Edits to a minibinder against an AAA domain-containing protein

The target was an AAA domain-containing protein from Gammaproteobacteria.

Target sequence: MDARDIANDYDALWRVMRDAKEGLVRIQVVPNPMRYILENFFAFTGNAQRFEDILQQLSAEDGTFRPLERFLNRGAHWDETNIAHIGWGQFNITYYLSKLEAVFQAVGHPEHYRLKMGLPEAQ

Starting binder sequence: SLSPEELREEIEDHIYQLLWAVRQGLSSEKIKEAFRAAAEQMSDEELDIFEEAAREMMEEEAKDDPDLRKVLEIAFEALEEVRAKRAAAQ

All structures and outcomes described here were computed, not measured.

Trial 1. The edit was D13E, in the binder's first helix, where D13 lay against target P67 and R70 and formed a salt bridge with R70. In this model, D13E appeared to leave the binder worse at binding the target, and it was discarded. E13 touched both residues but lost the salt bridge, perhaps because the longer side chain misplaced its charge in this setting.

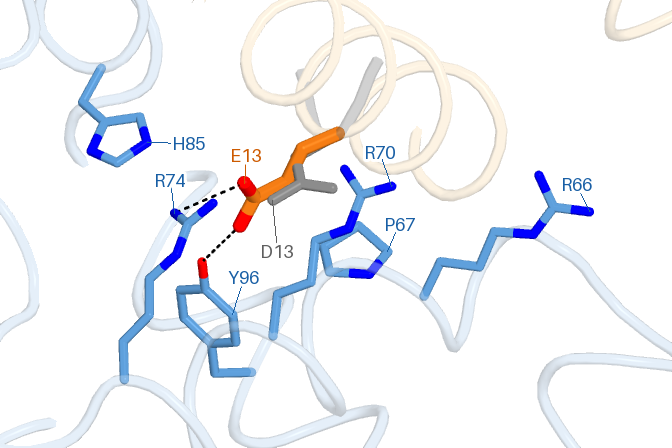
D13E is shown with the old side chain in gray, the new one in orange, and target residues, including P67 and R70, in blue. Dashes in these pictures mark polar contacts in a single prediction; the text goes by what most predictions agree on, which may be fewer bonds.

Trial 2. Y16E replaced a first-helix tyrosine that rested on target G63, T64, R66 and P67. In this variant, the predicted interaction was greatly weakened, so the parent sequence stayed. E16 formed a salt bridge with R66 and a hydrogen bond to the T64 backbone, but binder E12 lost its own bridge to R66, and binder W20 its hydrogen bond to target S98. The new polar contacts probably could not replace the ring's broad surface.

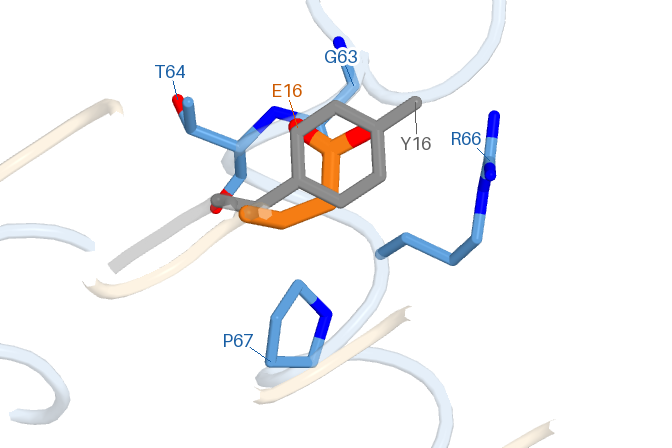
Y16E is shown with target G63, T64, R66 and P67.

Trial 3. L2P/E9R/D13E altered L2, a loop residue touching target T81, along with E9 and D13, which met target R70 through a backbone hydrogen bond and a salt bridge, respectively. The modelled interaction suffered, and the edits were dropped. P2 made no lasting contact, E13 kept the bridge, and R9 brought a positive charge near R70. Repulsion was plausible, but no single edit could be blamed.

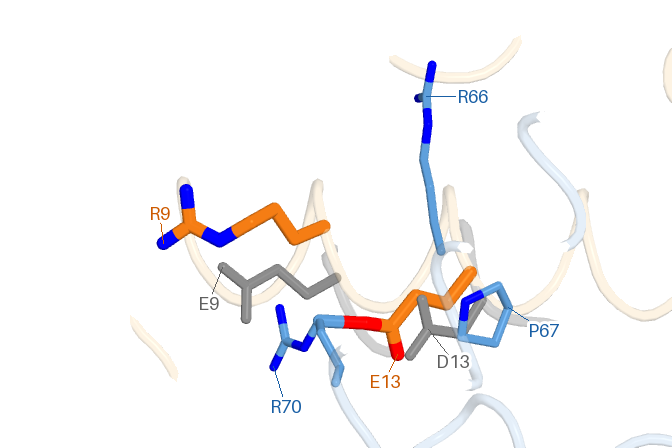
D13E and E9R are shown with target R66, P67 and R70.

Trial 4. The binder was altered by Q17W, in the first helix, where Q17 touched target P67 and Y95 and hydrogen-bonded to Y96. Its predicted grip was thereby loosened, and the edit was set aside. W17 reached target F91 and Y95 but gave up P67 and Y96, while binder W20 lost its bond to S98. The indole may have been too bulky here.

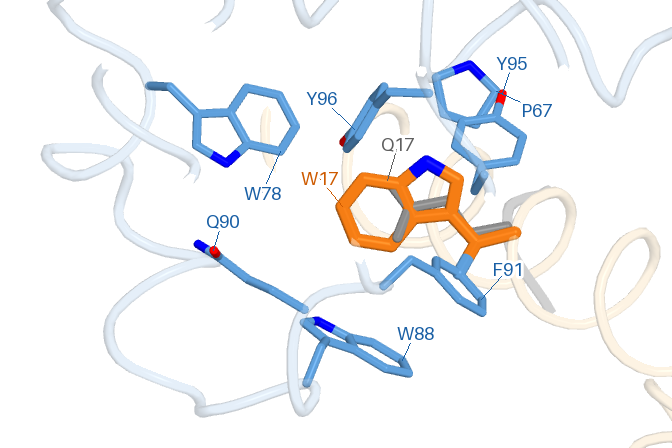
Q17W is shown with target residues including P67, F91, Y95 and Y96.

Trial 5. A34L changed a second-helix alanine that only grazed target G87. It left the binder's computed hold tighter than that of the parent sequence and was carried forward. L34 settled against target G87 and W88, and binder Q17 switched its hydrogen bond from target Y96 to N92. Leucine probably covered nonpolar surface beyond alanine's reach.

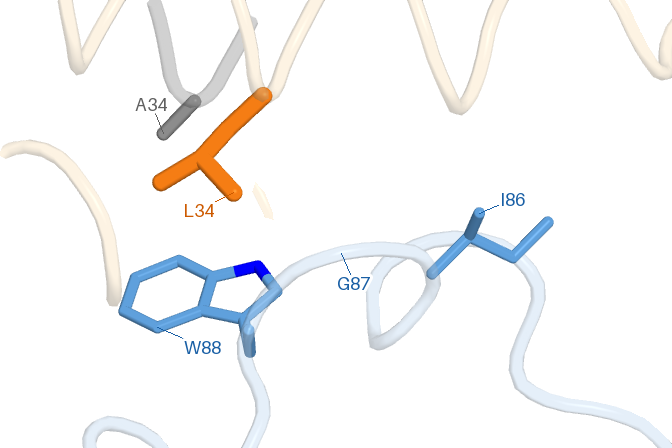
A34L is shown with target I86, G87 and W88.

Trial 6. Q17N shortened the glutamine, which now touched target P67, W88 and Y95 and hydrogen-bonded to N92. In this model, the edit appeared to leave the binder far worse at binding, and it was not kept. N17 retained the packing partners but not the hydrogen bond, and binder E10 lost a salt bridge to target R70. An unpaired amide among nonpolar groups was probably costly.

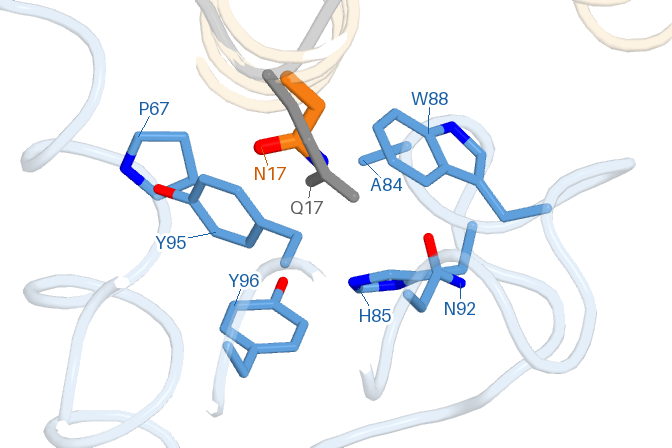
Q17N is shown with target residues including P67, W88, N92 and Y95.

Trial 7. Q17I replaced the same glutamine, with its packing and its bond to target N92. In this variant, the predicted interaction was strengthened, and the edit joined A34L in the parent sequence. I17 contacted target P67, W88, F91 and Y95. Binder L18 also reached F91, and the L34 backbone hydrogen-bonded to W88. The site seemed to suit a compact hydrophobic side chain needing no polar partner.

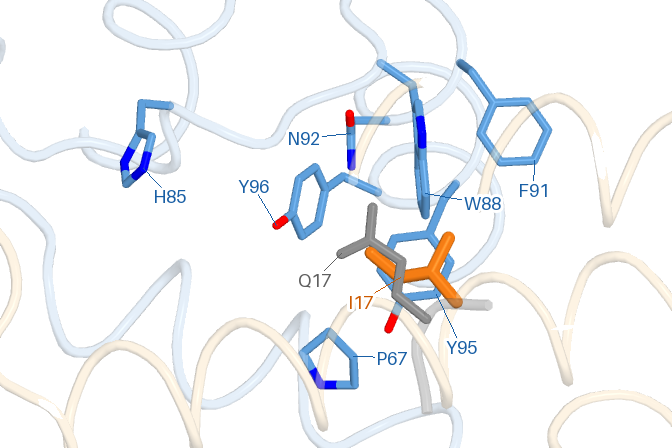
Q17I is shown with target residues including P67, W88, F91 and Y95.

Trial 8. H14V/A37Q/Q41A spanned both helices. H14 had lain against target I86 and W88, while A37 brushed W88 and Q41 brushed H85, I86 and G87. The modelled interaction benefited, and all three edits entered the parent sequence. V14 met target H85 and W88, Q37 rested on W88, and A41 had no persistent contact. The fit around W88 may have improved, but the edits' separate contributions were unknown.

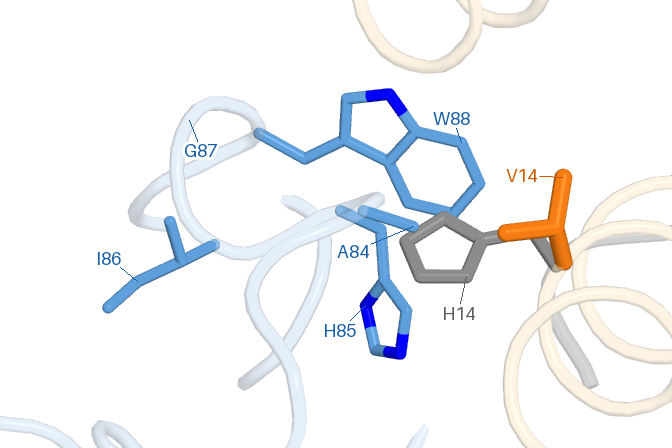
H14V is shown with target A84, H85, I86, G87 and W88.

Trial 9. The binder was altered by E9Q, which removed the charge from a residue that lay on target R70 and bonded to it through the backbone. Its predicted grip stayed about as it was, and E9 was retained. Q9 still touched R70 without the hydrogen bond, suggesting that neither bond nor charge contributed much.

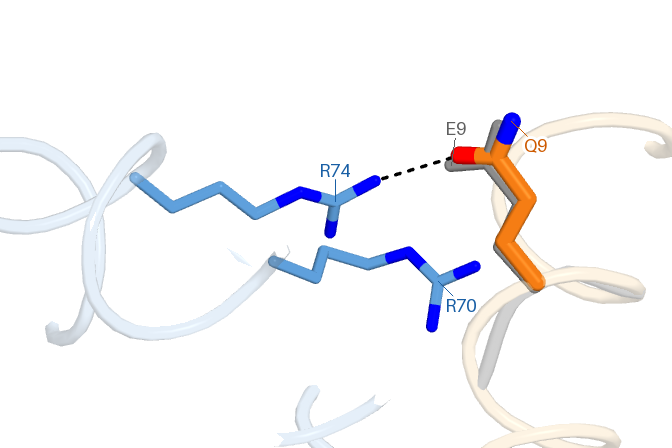
E9Q is shown with target R70 and R74.

Trial 10. E10D shortened a first-helix acid that formed a salt bridge with target R74. It left the computed hold much like that of the parent sequence and was not adopted. D10 bridged to target R70 instead and touched N82, while binder Q37 left target W88. One arginine partner apparently served about as well as the other.

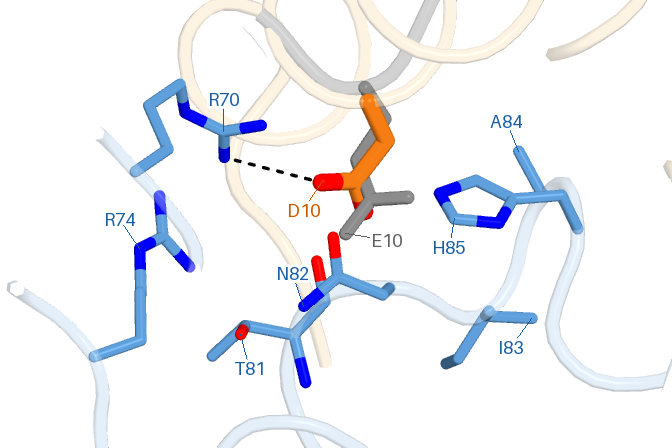
E10D is shown with target residues including R70, R74 and N82.

Trial 11. L26F changed a leucine in the loop between the binder's first two helices, where it touched target F91. In this model, L26F appeared to leave the binder no better or worse at binding, and leucine stayed. F26 also lay on F91 and found no further partner, so either hydrophobic side chain seemed adequate.

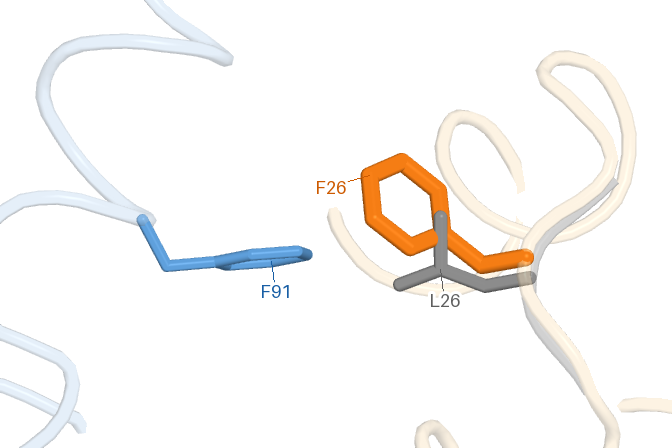
L26F is shown with target F91.

Trial 12. Y16I replaced the tyrosine, which now covered target G63, T64 and P67. In this variant, the predicted interaction was weakened, and the edit was discarded. I16 no longer reached G63. Binder W20 lost its hydrogen bond to target S98, and binder R23 its salt bridge to target D62. As with Y16E, removing the flat ring seemed to unsettle neighboring contacts, even though the replacement was hydrophobic.

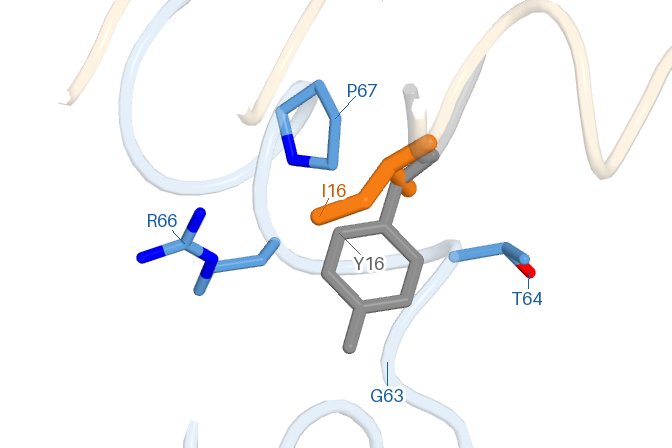
Y16I is shown with target G63, T64, R66 and P67.

Trial 13. E9Y put a ring in place of the glutamate that touched target R70 and hydrogen-bonded to it through the backbone. The modelled interaction was essentially unaffected, and the parent sequence stood. Y9 lay on R70 without that bond, and binder Q37 lost contact with target W88. Together with E9Q, this suggested a tolerant position.

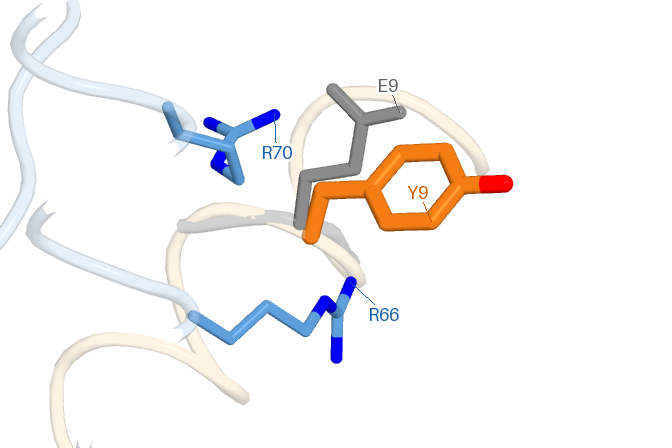
E9Y is shown with target R66 and R70.

Trial 14. The binder's first helix was altered by D13G/Y16H/A21D. D13 had touched target P67 and bridged to R70 and R74, Y16 had covered G63, T64 and P67, and A21 had skimmed F91. The predicted grip was greatly loosened, and the edits were dropped. G13 made no salt bridges, H16 exchanged T64 for R66, and D21 pressed on F91, which binder L18 and W20 no longer touched. Lost charge pairing, a helix-destabilizing glycine, a smaller ring and an acid against an aromatic surface could each have contributed.

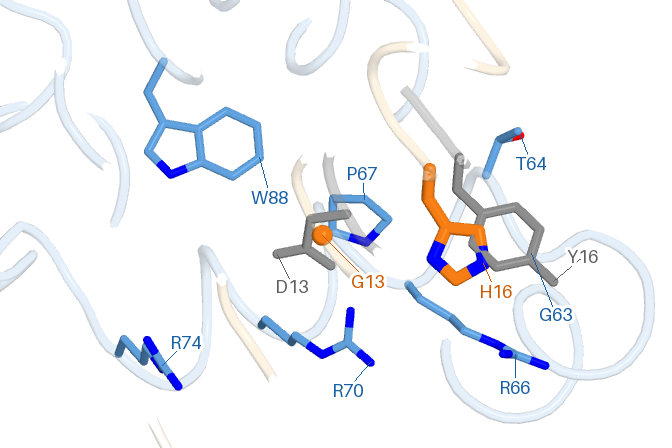
Y16H and D13G are shown with target residues including G63, T64, P67, R70 and R74.

Trial 15. L18A trimmed a first-helix leucine that sat against target W88 and F91. It left the computed hold far looser than that of the parent sequence and was rejected. A18 only just reached W88, while binder V14 lost target H85 and binder Q37 lost W88. Leucine had probably filled the space beside the aromatic rings and supported the surrounding packing.

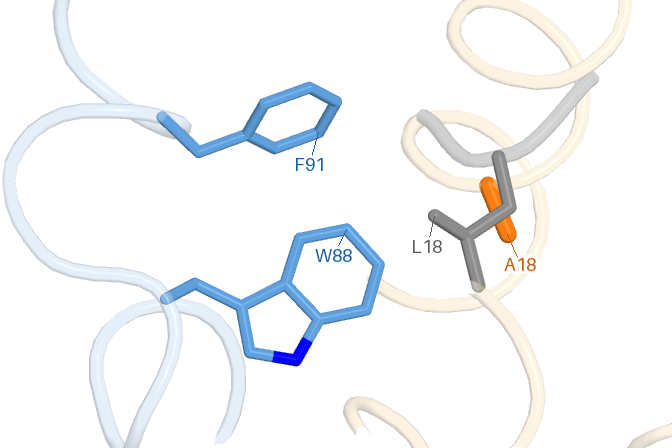
L18A is shown with target W88 and F91.

Trial 16. D13E was tried on the current parent sequence, where D13 touched target P67 and bridged to R70 and R74. In this model, it appeared to leave the binder about equally good at binding, and D13 stayed. E13 kept both bridges and hydrogen-bonded to target N82 and H85. The intact bridges may explain the contrast with trial 1, but the contacts did not explain why the added bonds brought no gain.

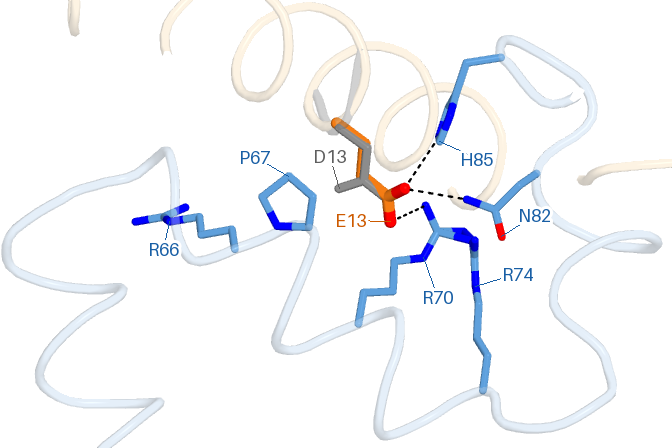
D13E is shown with target residues including R70, R74, N82 and H85.

The best design was that of trial 8, which carried H14V/Q17I/A34L/A37Q/Q41A and was predicted to bind far better than the starting binder.

Final binder sequence: SLSPEELREEIEDVIYILLWAVRQGLSSEKIKELFRQAAEAMSDEELDIFEEAAREMMEEEAKDDPDLRKVLEIAFEALEEVRAKRAAAQ

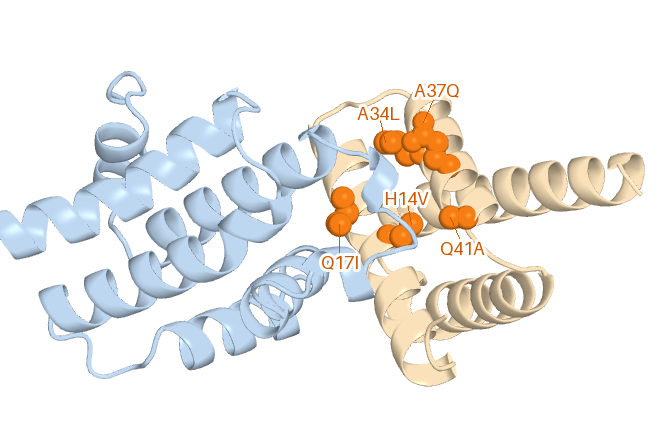
The final complex is shown with the target in pale blue, the binder in pale orange, and side chains that differ from the start as orange spheres.

Overall, the predictions favored hydrophobic packing around target W88, F91 and Y95, supplied by binder I17, L18 and L34. V14 and Q37 also lay there, though they were tested only together with A41. Position 26 accepted leucine or phenylalanine. Tyrosine was preferred at position 16, over target G63, T64 and P67. Nearby, binder W20 spanned target T64, F91, T94, Y95, S98 and K99, and binder R23 paired with target D62, but neither was edited.

The predictions also favored acids at binder positions 10 and 13, facing target R70 and R74. Aspartate and glutamate served about equally when a salt bridge survived, and position 9 tolerated glutamine or tyrosine. They disfavored alanine at 18, asparagine or tryptophan at 17, and glutamate or isoleucine at 16. Arginine at 9, glycine at 13 and aspartate at 21 were also suspect, although each appeared only alongside other edits.